# Tuning an antibody against a ribonuclease P protein

The target is the protein component of ribonuclease P from Coriobacteriia, part of the enzyme that trims precursor tRNAs. The site spans a helix near its N-terminus, the neighboring strands and several loops, mixing exposed phenylalanines with charged side chains.

Target sequence: MQTIKSHQDFERVFTQGKRLNHPLIRMVICDCVSEGDPARVAFAAAKRLGNAVVRNRSKRVLREAARSCQLPIEGREIILFATPRTRSASPEEMREALQTLLRRARVAAPSARS

Starting antibody Fv: VH: QVQLQESGPGLVKPSETLSLTCTVSGGSVLKGNVQWGWIRQPPGKGLEWIGSIVSSGNTQYNPSLKSRVTISVDTSKNQFSLKMNSMTAADTAVYYCARRDFKRSGSSSSGSGPDRDYWGQGTLVTVSS VL: QSALTQPPSVSGAPGQRVAISCTGSSAFNLYDYFVHWYQQLPRTAPKLLIYGNDIRRSGVPDRFSGSQSGTSASLVITGLQPEDEADYFCQSLIFFEWRRVFGTGTKVTVL

In silico complex, binder last:
């Protein structure tokens, strides 16, 4: 899974993208800059959520949800933000939350990846 | 290069709506990976971000102003605009339009690649009875 | 808002070093992914100096440097010049609130 690694790319996606909210996940999604650019995803947990252990746990929960929905999505760059409830959500709740957000963003159902 | 110019009334009565337009020349208001923003500065005071719009139509607004602010793009005139309802004396400020460019990662660190921002000269809007 | 606090003023003689702090509240510090610095000369629009904490905009002298550590960011001007007399603002992104916040501003005076 390719990730957004630079602060500049993170800010670009955050600024350009459409924002969608769910109690378990907040999402920003935008089109890639150029045709052929790799689809990417980032996982963010604000410092207000807690210490490094809490934030890393929240990011792991987001990462597992992203895998279960077969992110990244071709032609798109996505940021997933943890909420206070993310770290305690079950894998099924997280998958359903992310599927709901992807549907609101008008992204096709996840396809199998080899 | 790209130039921005604010236009609109310099005087607005309390409770009325401010309408400002930023005319873009030397570039397109539809350019991708840029942010078109409005910022204000009360006389002798600091800067306050009002909000922004991008070419896709996505907007972001300062939460303290969101209920009375609308930012939009007019592609036929190559302009973007600000409407702010219910003006009060506290809204007296110089209003700036601005553009911030973004580029894909992989650019070098400090000092090596261009980054760009463009600002209008600003227009004073006074709210008085 | 007072989300980013800067000293109201700093001063130095030509050739000296000045530093401007930009400090978030404890809640805000969780959003310091990057800090931008703007210079505003008298009666002009602000101009971007430093973006992404420490990257100078093209054409900005290398006597300007930015850094971010923990709960604060800093703009340092070494070899202070008379033309550096201006107001300086930090700006950061509060992604949880979907907004950008400018710091309270610092007036730099060259003695």
């Amino acid at each position: 899974m390719q990730t957004i690694k630079s602060h500049q790319d993170f800010e670009r996606v955050f600024t350009q993208g459409k924002r969608l909210n769910h109690p378990l996940i907040r999402m920003v999604i935008c089109d890639c800059v150029s045709e052929g650019d790799p689809a990417r995803v980032a996982f963010a947990a604000a410092k207000r959520l807690g210490n490094a252990v809490v934030r890393n746990r929240s990011k792991r929960v987001l990462r597992e949800a992203a895998r279960s929905c077969q992110l990244p999505i071709e032609g798109r760059e996505i940021i997933l933000f943890a909420t206070p409830r993310t770290r305690s959500a079950s894998p099924e709740e997280m998958r359903e939350a992310l599927q709901t957000l992807l549907r609101r963003a008008r992204v096709a159902a996840p396809s199998a990846r080899s | 290069q790209v130039q921005l110019q604010e236009s609109g009334p310099g005087l607005v009565k309390p409770s009325e709506t401010l309408s400002l337009t930023c005319t873009v020349s030397g570039g397109s208001v539809l350019k991708g990976n840029v942010q078109w923003g409005w910022i204000r500065q009360p006389p002798g005071k600091g800067l306050e971000w009002i909000g922004s719009i991008v070419s896709s139509g996505n907007t972001q607004y300062n939460p303290s102003l969101k209920s009375r602010v609308t930012i939009s793009v007019d592609t036929s005139k190559n302009q973007f605009s600000l409407k702010m309802n219910s003006m009060t004396a506290a809204d007296t400020a110089v209003y700036y339009c601005a553009r911030r460019d973004f580029k894909r990662s992989g650019s070098s660190s400090s000092g090596s690649g261009p980054d760009r921002d463009y600002w209008g000269q600003g227009t004073l809007v006074t709210v008085s009875s | 808002q007072s989300a980013l606090t800067q000293p109201p003023s700093v001063s130095g003689a030509p050739g000296q070093r000045v530093a401007i702090s930009c400090t978030g509240s404890s809640a805000f510090n969780l959003y310091d992914y990057f800090v931008h610095w703007y210079q505003q000369l008298p009666r002009t629009a602000p101009k971007l100096l430093i973006y992404g904490n420490d990257i100078r905009r093209s054409g900005v002298p290398d006597r300007f440097s930015g850094s971010q550590s923990g709960t604060s960011a800093s703009l340092v001007i070494t070899g202070l010049q008379p033309e550096d007399e201006a107001d300086y603002f930090c700006q950061s992104l509060i992604f949880f609130e979907w907004r950008r916040v400018f710091g309270t501003g610092t007036k730099v005076t060259v003695l």

Nothing here is measured: the structures and outcomes all come from computational prediction. Antibody residues are marked heavy or light, and all others belong to the target. Numbering runs sequentially along each chain. Each mutant is built on and compared with the working design, the best so far, and its substitutions carry forward only where stated.

## Heavy Asn58→Arg + light Trp98→Ser

Problem: Heavy Asn58 in CDR-H2 hydrogen-bonds to the target backbone at Gln16 and Gly17. Light Trp98 in CDR-L3 covers Phe14, Arg19, Arg26 and Val28. How does predicted affinity change with arginine and serine in their places?

Solution: It falls sharply. Heavy Arg58 touches Gly17 and Lys18 without the backbone bonds, and light Ser98 offers only a hydrogen bond to Arg19. Uncovering the Phe14 and Val28 patch is probably costly, though either substitution could contribute.

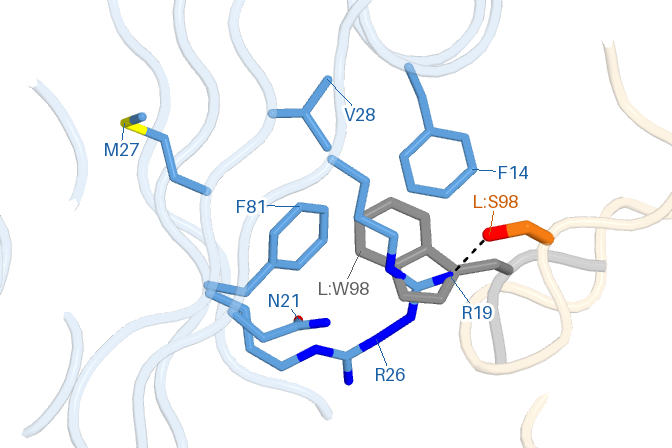
Light Trp98→Ser, with the old side chain gray, the new one orange, and target residues including Phe14, Arg19 and Val28 blue. In every panel, a dashed line is a polar contact in that particular model; the discussion ignores those that don't recur across predictions.

## Light Asp32→Arg + light Phe95→Ile

Problem: Light Asp32 in CDR-L1 has no stable partner, while light Phe95 in CDR-L3 rests against target Phe14 and Phe81. Does this pair improve or worsen binding?

Solution: It improves predicted binding, and both substitutions join the working design. Light Arg32 hydrogen-bonds to the backbone of Ile4 and Lys5 and lies against Phe10. Light Ile95 keeps both aromatic neighbors and adds Phe10. These gains seem to outweigh a lost backbone bond from light Phe96 to Arg26.

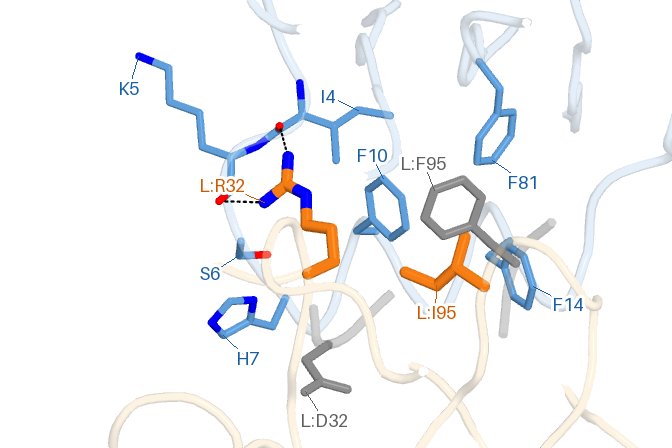
Light Asp32→Arg + light Phe95→Ile beside target Ile4, Lys5, Phe10, Phe14 and Phe81.

## Heavy Arg104→Asn + light Trp98→Leu

Problem: Heavy Arg104 in CDR-H3 touches target Asp37 and Pro38, close to the like-charged Arg40. Light Trp98 still spans the patch around Phe14. What would you anticipate from two smaller side chains?

Solution: A predicted decline. Heavy Asn104 hydrogen-bonds to Arg40 and touches Arg12, but light Leu98 reaches only Phe14. The reduced coverage may cost more than any relief of charge repulsion repays.

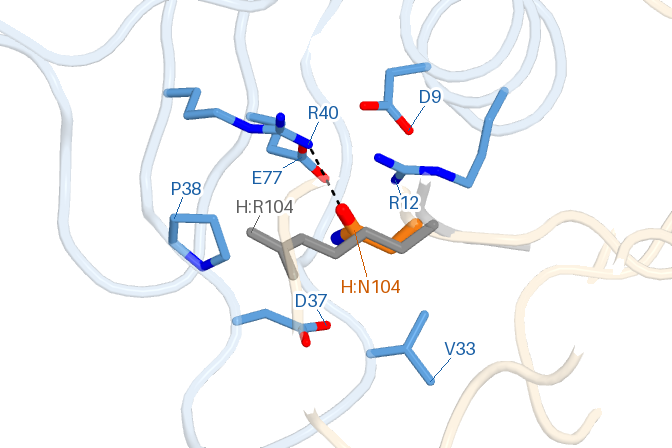
Heavy Arg104→Asn among target Arg12, Asp37, Pro38 and Arg40.

## Light Ile95→Trp + light Trp98→Met

Problem: Light Ile95 nestles among target Phe10, Phe14 and Phe81, and light Trp98 shares Phe14. If these substitutions were the only differences, would binding stay the same?

Solution: No, it is predicted to drop steeply. The mutant cannot be placed reliably on the target, so contacts offer no explanation. One possibility is that tryptophan is too bulky for the space isoleucine fills.

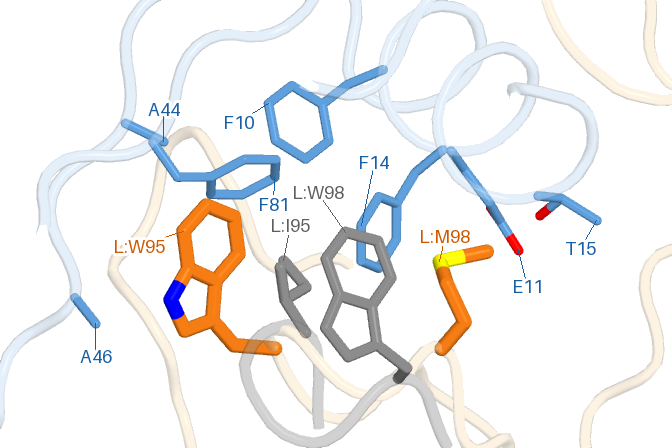
Light Ile95→Trp + light Trp98→Met with target Phe10, Phe14 and Phe81.

## Light Leu30→Asp + light Phe96→Glu

Problem: Light Leu30 in CDR-L1 grazes target Lys47. Light Phe96 in CDR-L3 lies against Ala45, Ala46, Arg48 and Phe81. Would two acids compromise the antibody's hold?

Solution: Unlikely; the predicted hold tightens, and both are kept. Light Asp30 forms a salt bridge with Arg48, hydrogen-bonds to the backbone of Lys47 and Arg48, and touches Ala46. Light Glu96 pairs with Arg26 and Arg48. Carboxylates plausibly complement this basic surface better than the original hydrophobic pair.

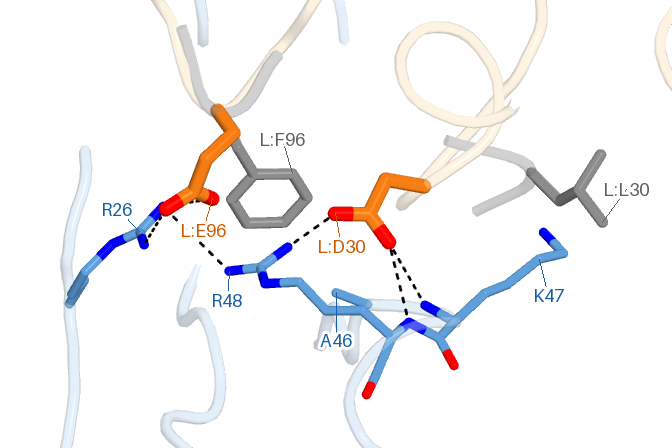
Light Leu30→Asp + light Phe96→Glu near target Arg26, Lys47 and Arg48, with the old binder overlaid on the new pose.

## Heavy Phe102→Tyr + light Trp98→Asp

Problem: Heavy Phe102 in CDR-H3 sits on the target helix at Glu11, Arg12 and Thr15. Light Trp98 now covers Phe14, Arg19 and Val28. Quick check: gain, loss or wash?

Solution: A predicted loss. Heavy Tyr102 keeps its packing and adds a hydrogen bond to Glu11. Light Asp98 gains a salt bridge with Arg19 but leaves Val28. Placing a charge against Phe14 may outweigh the new polar bonds.

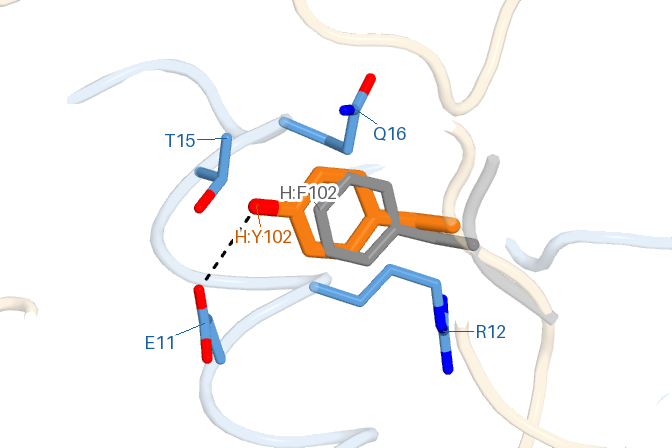
Heavy Phe102→Tyr against target Glu11, Arg12, Thr15 and Gln16.

## Heavy Phe102→Glu + light Arg32→Ser

Problem: Heavy Phe102 lies on the helix, while light Arg32 holds Phe10 and the backbone of Ile4 and Lys5. What happens to predicted affinity?

Solution: It falls. Heavy Glu102 hydrogen-bonds to Gln16 but loses contact with Glu11, which it may repel. Light Ser32 touches only His7, apparently too short to reach the backbone that arginine holds.

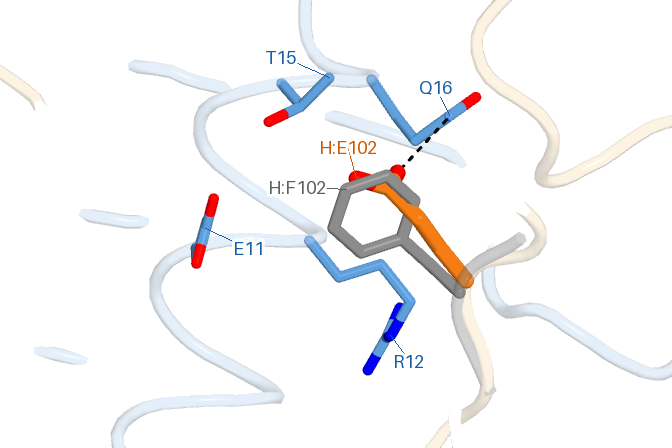
Heavy Phe102→Glu beside target Glu11, Arg12, Thr15 and Gln16.

## Heavy Gln35→Arg + heavy Arg100→Val

Problem: Heavy Gln35 in CDR-H1 touches target Thr15, and heavy Arg100 in CDR-H3 forms a salt bridge with Glu11. What would you expect from adding one arginine and removing the other?

Solution: A decline in predicted binding. Heavy Arg35 still touches Thr15, but heavy Val100 has no lasting contact. The new arginine does not take over the salt bridge, suggesting that the placement of the charge matters.

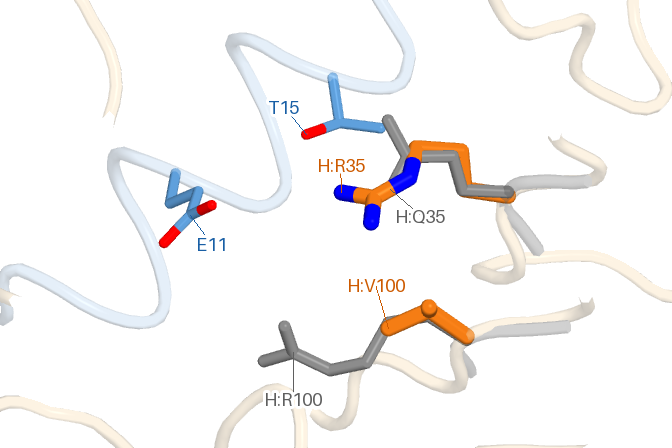
Heavy Gln35→Arg + heavy Arg100→Val with target Glu11 and Thr15.

## Light Tyr31→Phe + light Tyr51→Arg

Problem: Light Tyr31 in CDR-L1 hydrogen-bonds to target Arg26 and Arg48 and contacts Ala44 through Ala46 and Phe81. Light Tyr51, in the framework, touches Gln8. What outcome would you anticipate?

Solution: Essentially no predicted change. Light Phe31 settles against Phe10 and Ala44, and light Arg51 hydrogen-bonds to Gln8. These contacts may offset the lost hydroxyl bonds and the loss of light Asp30's bonds to Lys47.

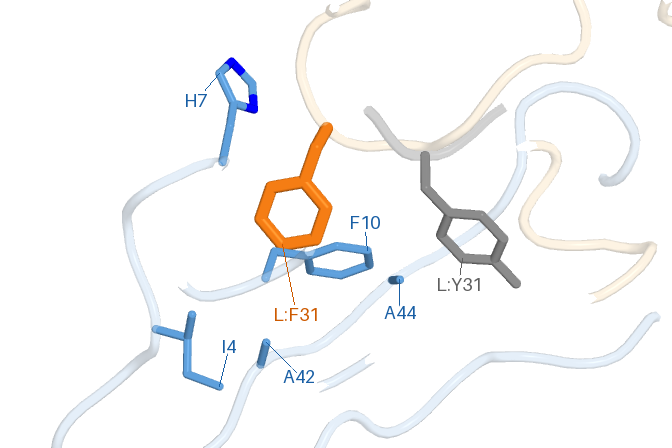
Light Tyr31→Phe near target His7, Phe10 and Ala44, with the old binder overlaid on the new pose.

## Heavy Gln35→Leu + light Trp98→Ile

Problem: Heavy Gln35 meets target Thr15, and light Trp98 meets Phe14, Arg19 and Val28. With only these two changed, would binding remain the same?

Solution: Yes, roughly, according to the prediction. Heavy Leu35 keeps Thr15, and light Ile98 keeps Phe14 and Arg19. Tryptophan thus looks replaceable in this pairing, perhaps because isoleucine preserves enough nonpolar packing.

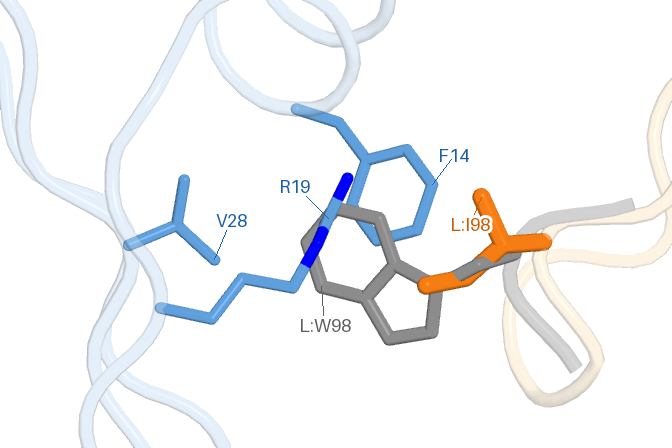
Light Trp98→Ile against target Phe14, Arg19 and Val28.

## Heavy Phe102→Leu + light Asn29→Asp

Problem: Heavy Phe102 covers target Glu11, Arg12 and Thr15. Light Asn29 in CDR-L1 hydrogen-bonds to Lys47 through both backbone and side chain. Would this pair compromise the hold?

Solution: Yes, the predicted hold weakens greatly. Heavy Leu102 loses Glu11, and light Asp29 only brushes Ala45, Lys47 and Lys59. Either loss could matter, and an acid near lysines evidently does not guarantee a salt bridge.

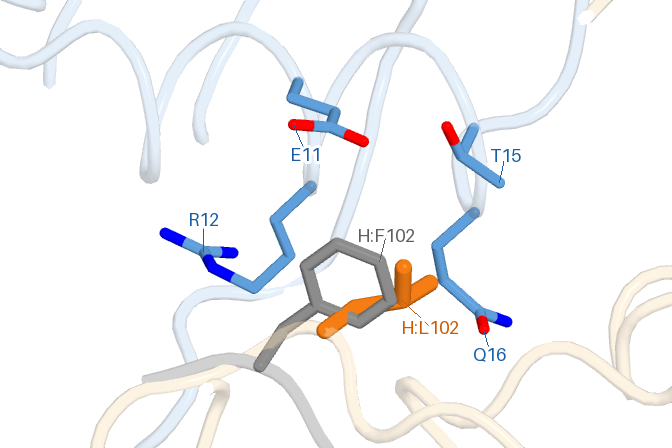
Heavy Phe102→Leu beside target Glu11, Arg12, Thr15 and Gln16.

## Light Asp30→Pro + light Arg100→Lys

Problem: Light Asp30 grips target Lys47 and Arg48. Light Arg100 in CDR-L3 forms a salt bridge with Glu11 and a hydrogen bond to Thr15. Gain, loss or wash?

Solution: A large predicted loss. Light Pro30, lacking both a carboxylate and a backbone NH, merely touches Lys47. Light Lys100 keeps its charge but finds no stable partner, possibly because it lacks arginine's reach and forked hydrogen-bonding tip.

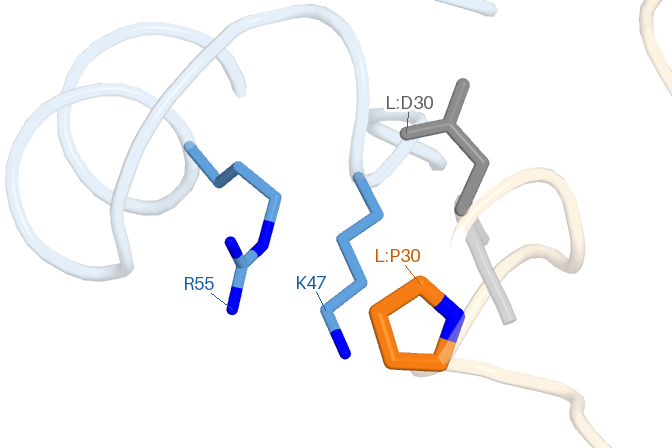
Light Asp30→Pro near target Lys47 and Arg55, with the old binder overlaid on the new pose.

## Heavy Phe102→Tyr + light Tyr31→Val

Problem: Heavy Phe102 rests on the helix, while light Tyr31 links Arg26 and Arg48 with Phe81 and the alanine stretch. How does predicted affinity respond?

Solution: It falls sharply. Heavy Tyr102 again keeps its packing and bonds to Glu11, but light Val31 only skims His7, and light Asp30 loses its bonds to Lys47. The missing light-chain ring is the likelier cause, although neither substitution is tested alone.

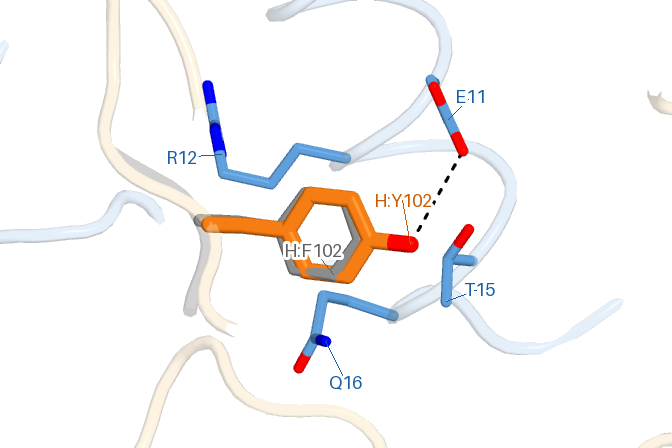
Heavy Phe102→Tyr with target Glu11, Arg12, Thr15 and Gln16.

## Heavy Asn58→Tyr + light Asp30→Tyr

Problem: Heavy Asn58 bonds to the target backbone at Gln16 and Gly17, and light Asp30 engages Ala46 through Arg48. Do two tyrosines improve or worsen binding?

Solution: Neither; the prediction looks neutral. Heavy Tyr58 lies on Gly17 and Lys18, light Tyr30 lies on Ala46, and heavy Thr59 gains a backbone bond to Arg19. Given the polar bonds that disappear, the contacts do not fully explain this tolerance.

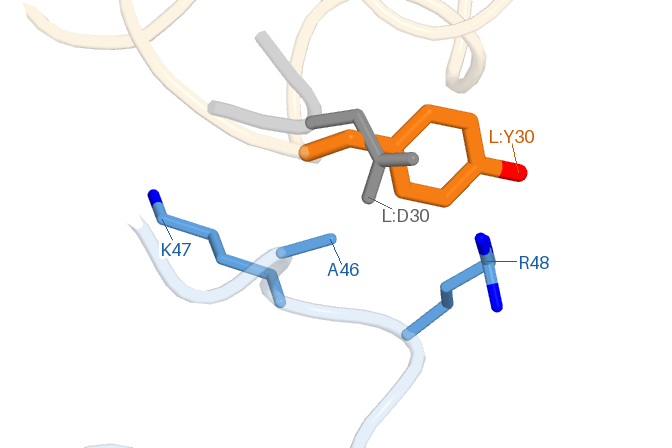
Light Asp30→Tyr beside target Ala46, Lys47 and Arg48.

## Light Tyr51→Leu + light Ile55→Ser

Problem: Light Tyr51 and, in CDR-L2, light Ile55 both touch target Gln8. What would you expect from trimming them?

Solution: Little change in predicted binding. Light Leu51 keeps Gln8 while light Ser55 lets go. Heavy Ser105, heavy Gly113 and heavy Asp115 pick up contacts with Gln8, which may compensate.

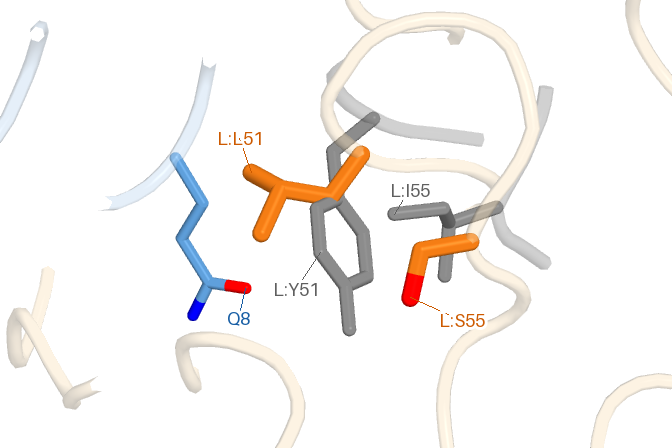
Light Tyr51→Leu + light Ile55→Ser around target Gln8.

## Heavy Gly32→Arg + light Phe34→Ile

Problem: Heavy Gly32 in CDR-H1 makes no persistent contact. Light Phe34 in CDR-L1 leans on target His7 and Glu11. If only these changed, would binding stay the same?

Solution: No, it is predicted to increase, and both substitutions are kept. Heavy Arg32 hydrogen-bonds to the backbone of target Cys32 and Val33. Light Ile34 retains only His7, to which light Arg32 now hydrogen-bonds. The added backbone anchor probably helps, and the smaller isoleucine may let its neighbors settle.

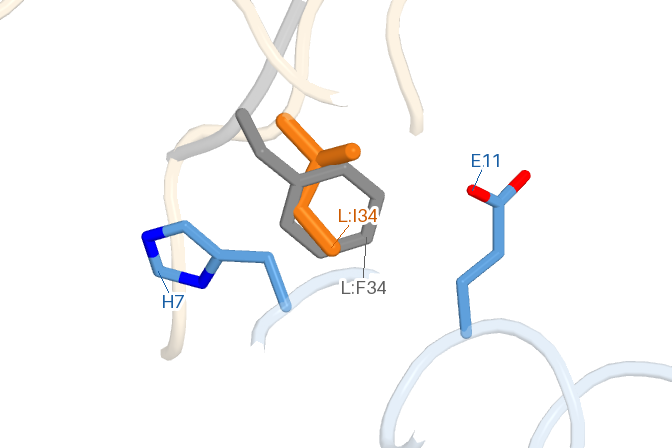
Light Phe34→Ile beside target His7 and Glu11.

## The final design

The best design combines heavy Gly32→Arg + light Leu30→Asp + light Asp32→Arg + light Phe34→Ile + light Phe95→Ile + light Phe96→Glu. Its predicted binding is far better than the starting antibody's, and its interface is modelled with confidence.

Final sequence: VH: QVQLQESGPGLVKPSETLSLTCTVSGGSVLKRNVQWGWIRQPPGKGLEWIGSIVSSGNTQYNPSLKSRVTISVDTSKNQFSLKMNSMTAADTAVYYCARRDFKRSGSSSSGSGPDRDYWGQGTLVTVSS VL: QSALTQPPSVSGAPGQRVAISCTGSSAFNDYRYIVHWYQQLPRTAPKLLIYGNDIRRSGVPDRFSGSQSGTSASLVITGLQPEDEADYFCQSLIIEEWRRVFGTGTKVTVL

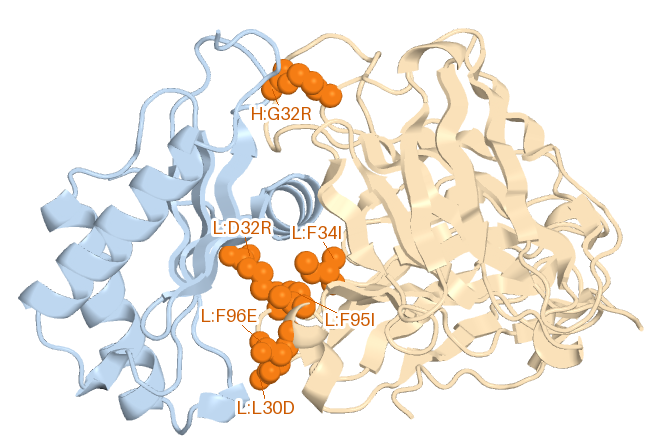
The final complex, with the target pale blue, the binder pale orange and side chains that differ from the start as orange spheres.

## What this target wants

Because the substitutions come in pairs, preferences at single positions are inferences. Along the helix, the predictions favor keeping heavy Arg100 and light Arg100 against target Glu11, with heavy Phe102 packed alongside. The aromatic patch of Phe10, Phe14 and Phe81 suits light Ile95, flanked by light Trp98, where isoleucine also appears tolerable.

Near target Arg26 and Arg48, the predictions favor light Asp30 and light Glu96, although tyrosine can replace that aspartate in one pairing. They also favor retaining light Asn29 and an aromatic ring at light position 31. At the edges, heavy Arg32 and light Arg32 supply long hydrogen-bond donors that reach exposed target backbone, while the positions facing Gln8 look forgiving.

The predictions argue against small polar residues at light position 98, tryptophan at light position 95, proline at light position 30, and replacing either arginine that holds Glu11.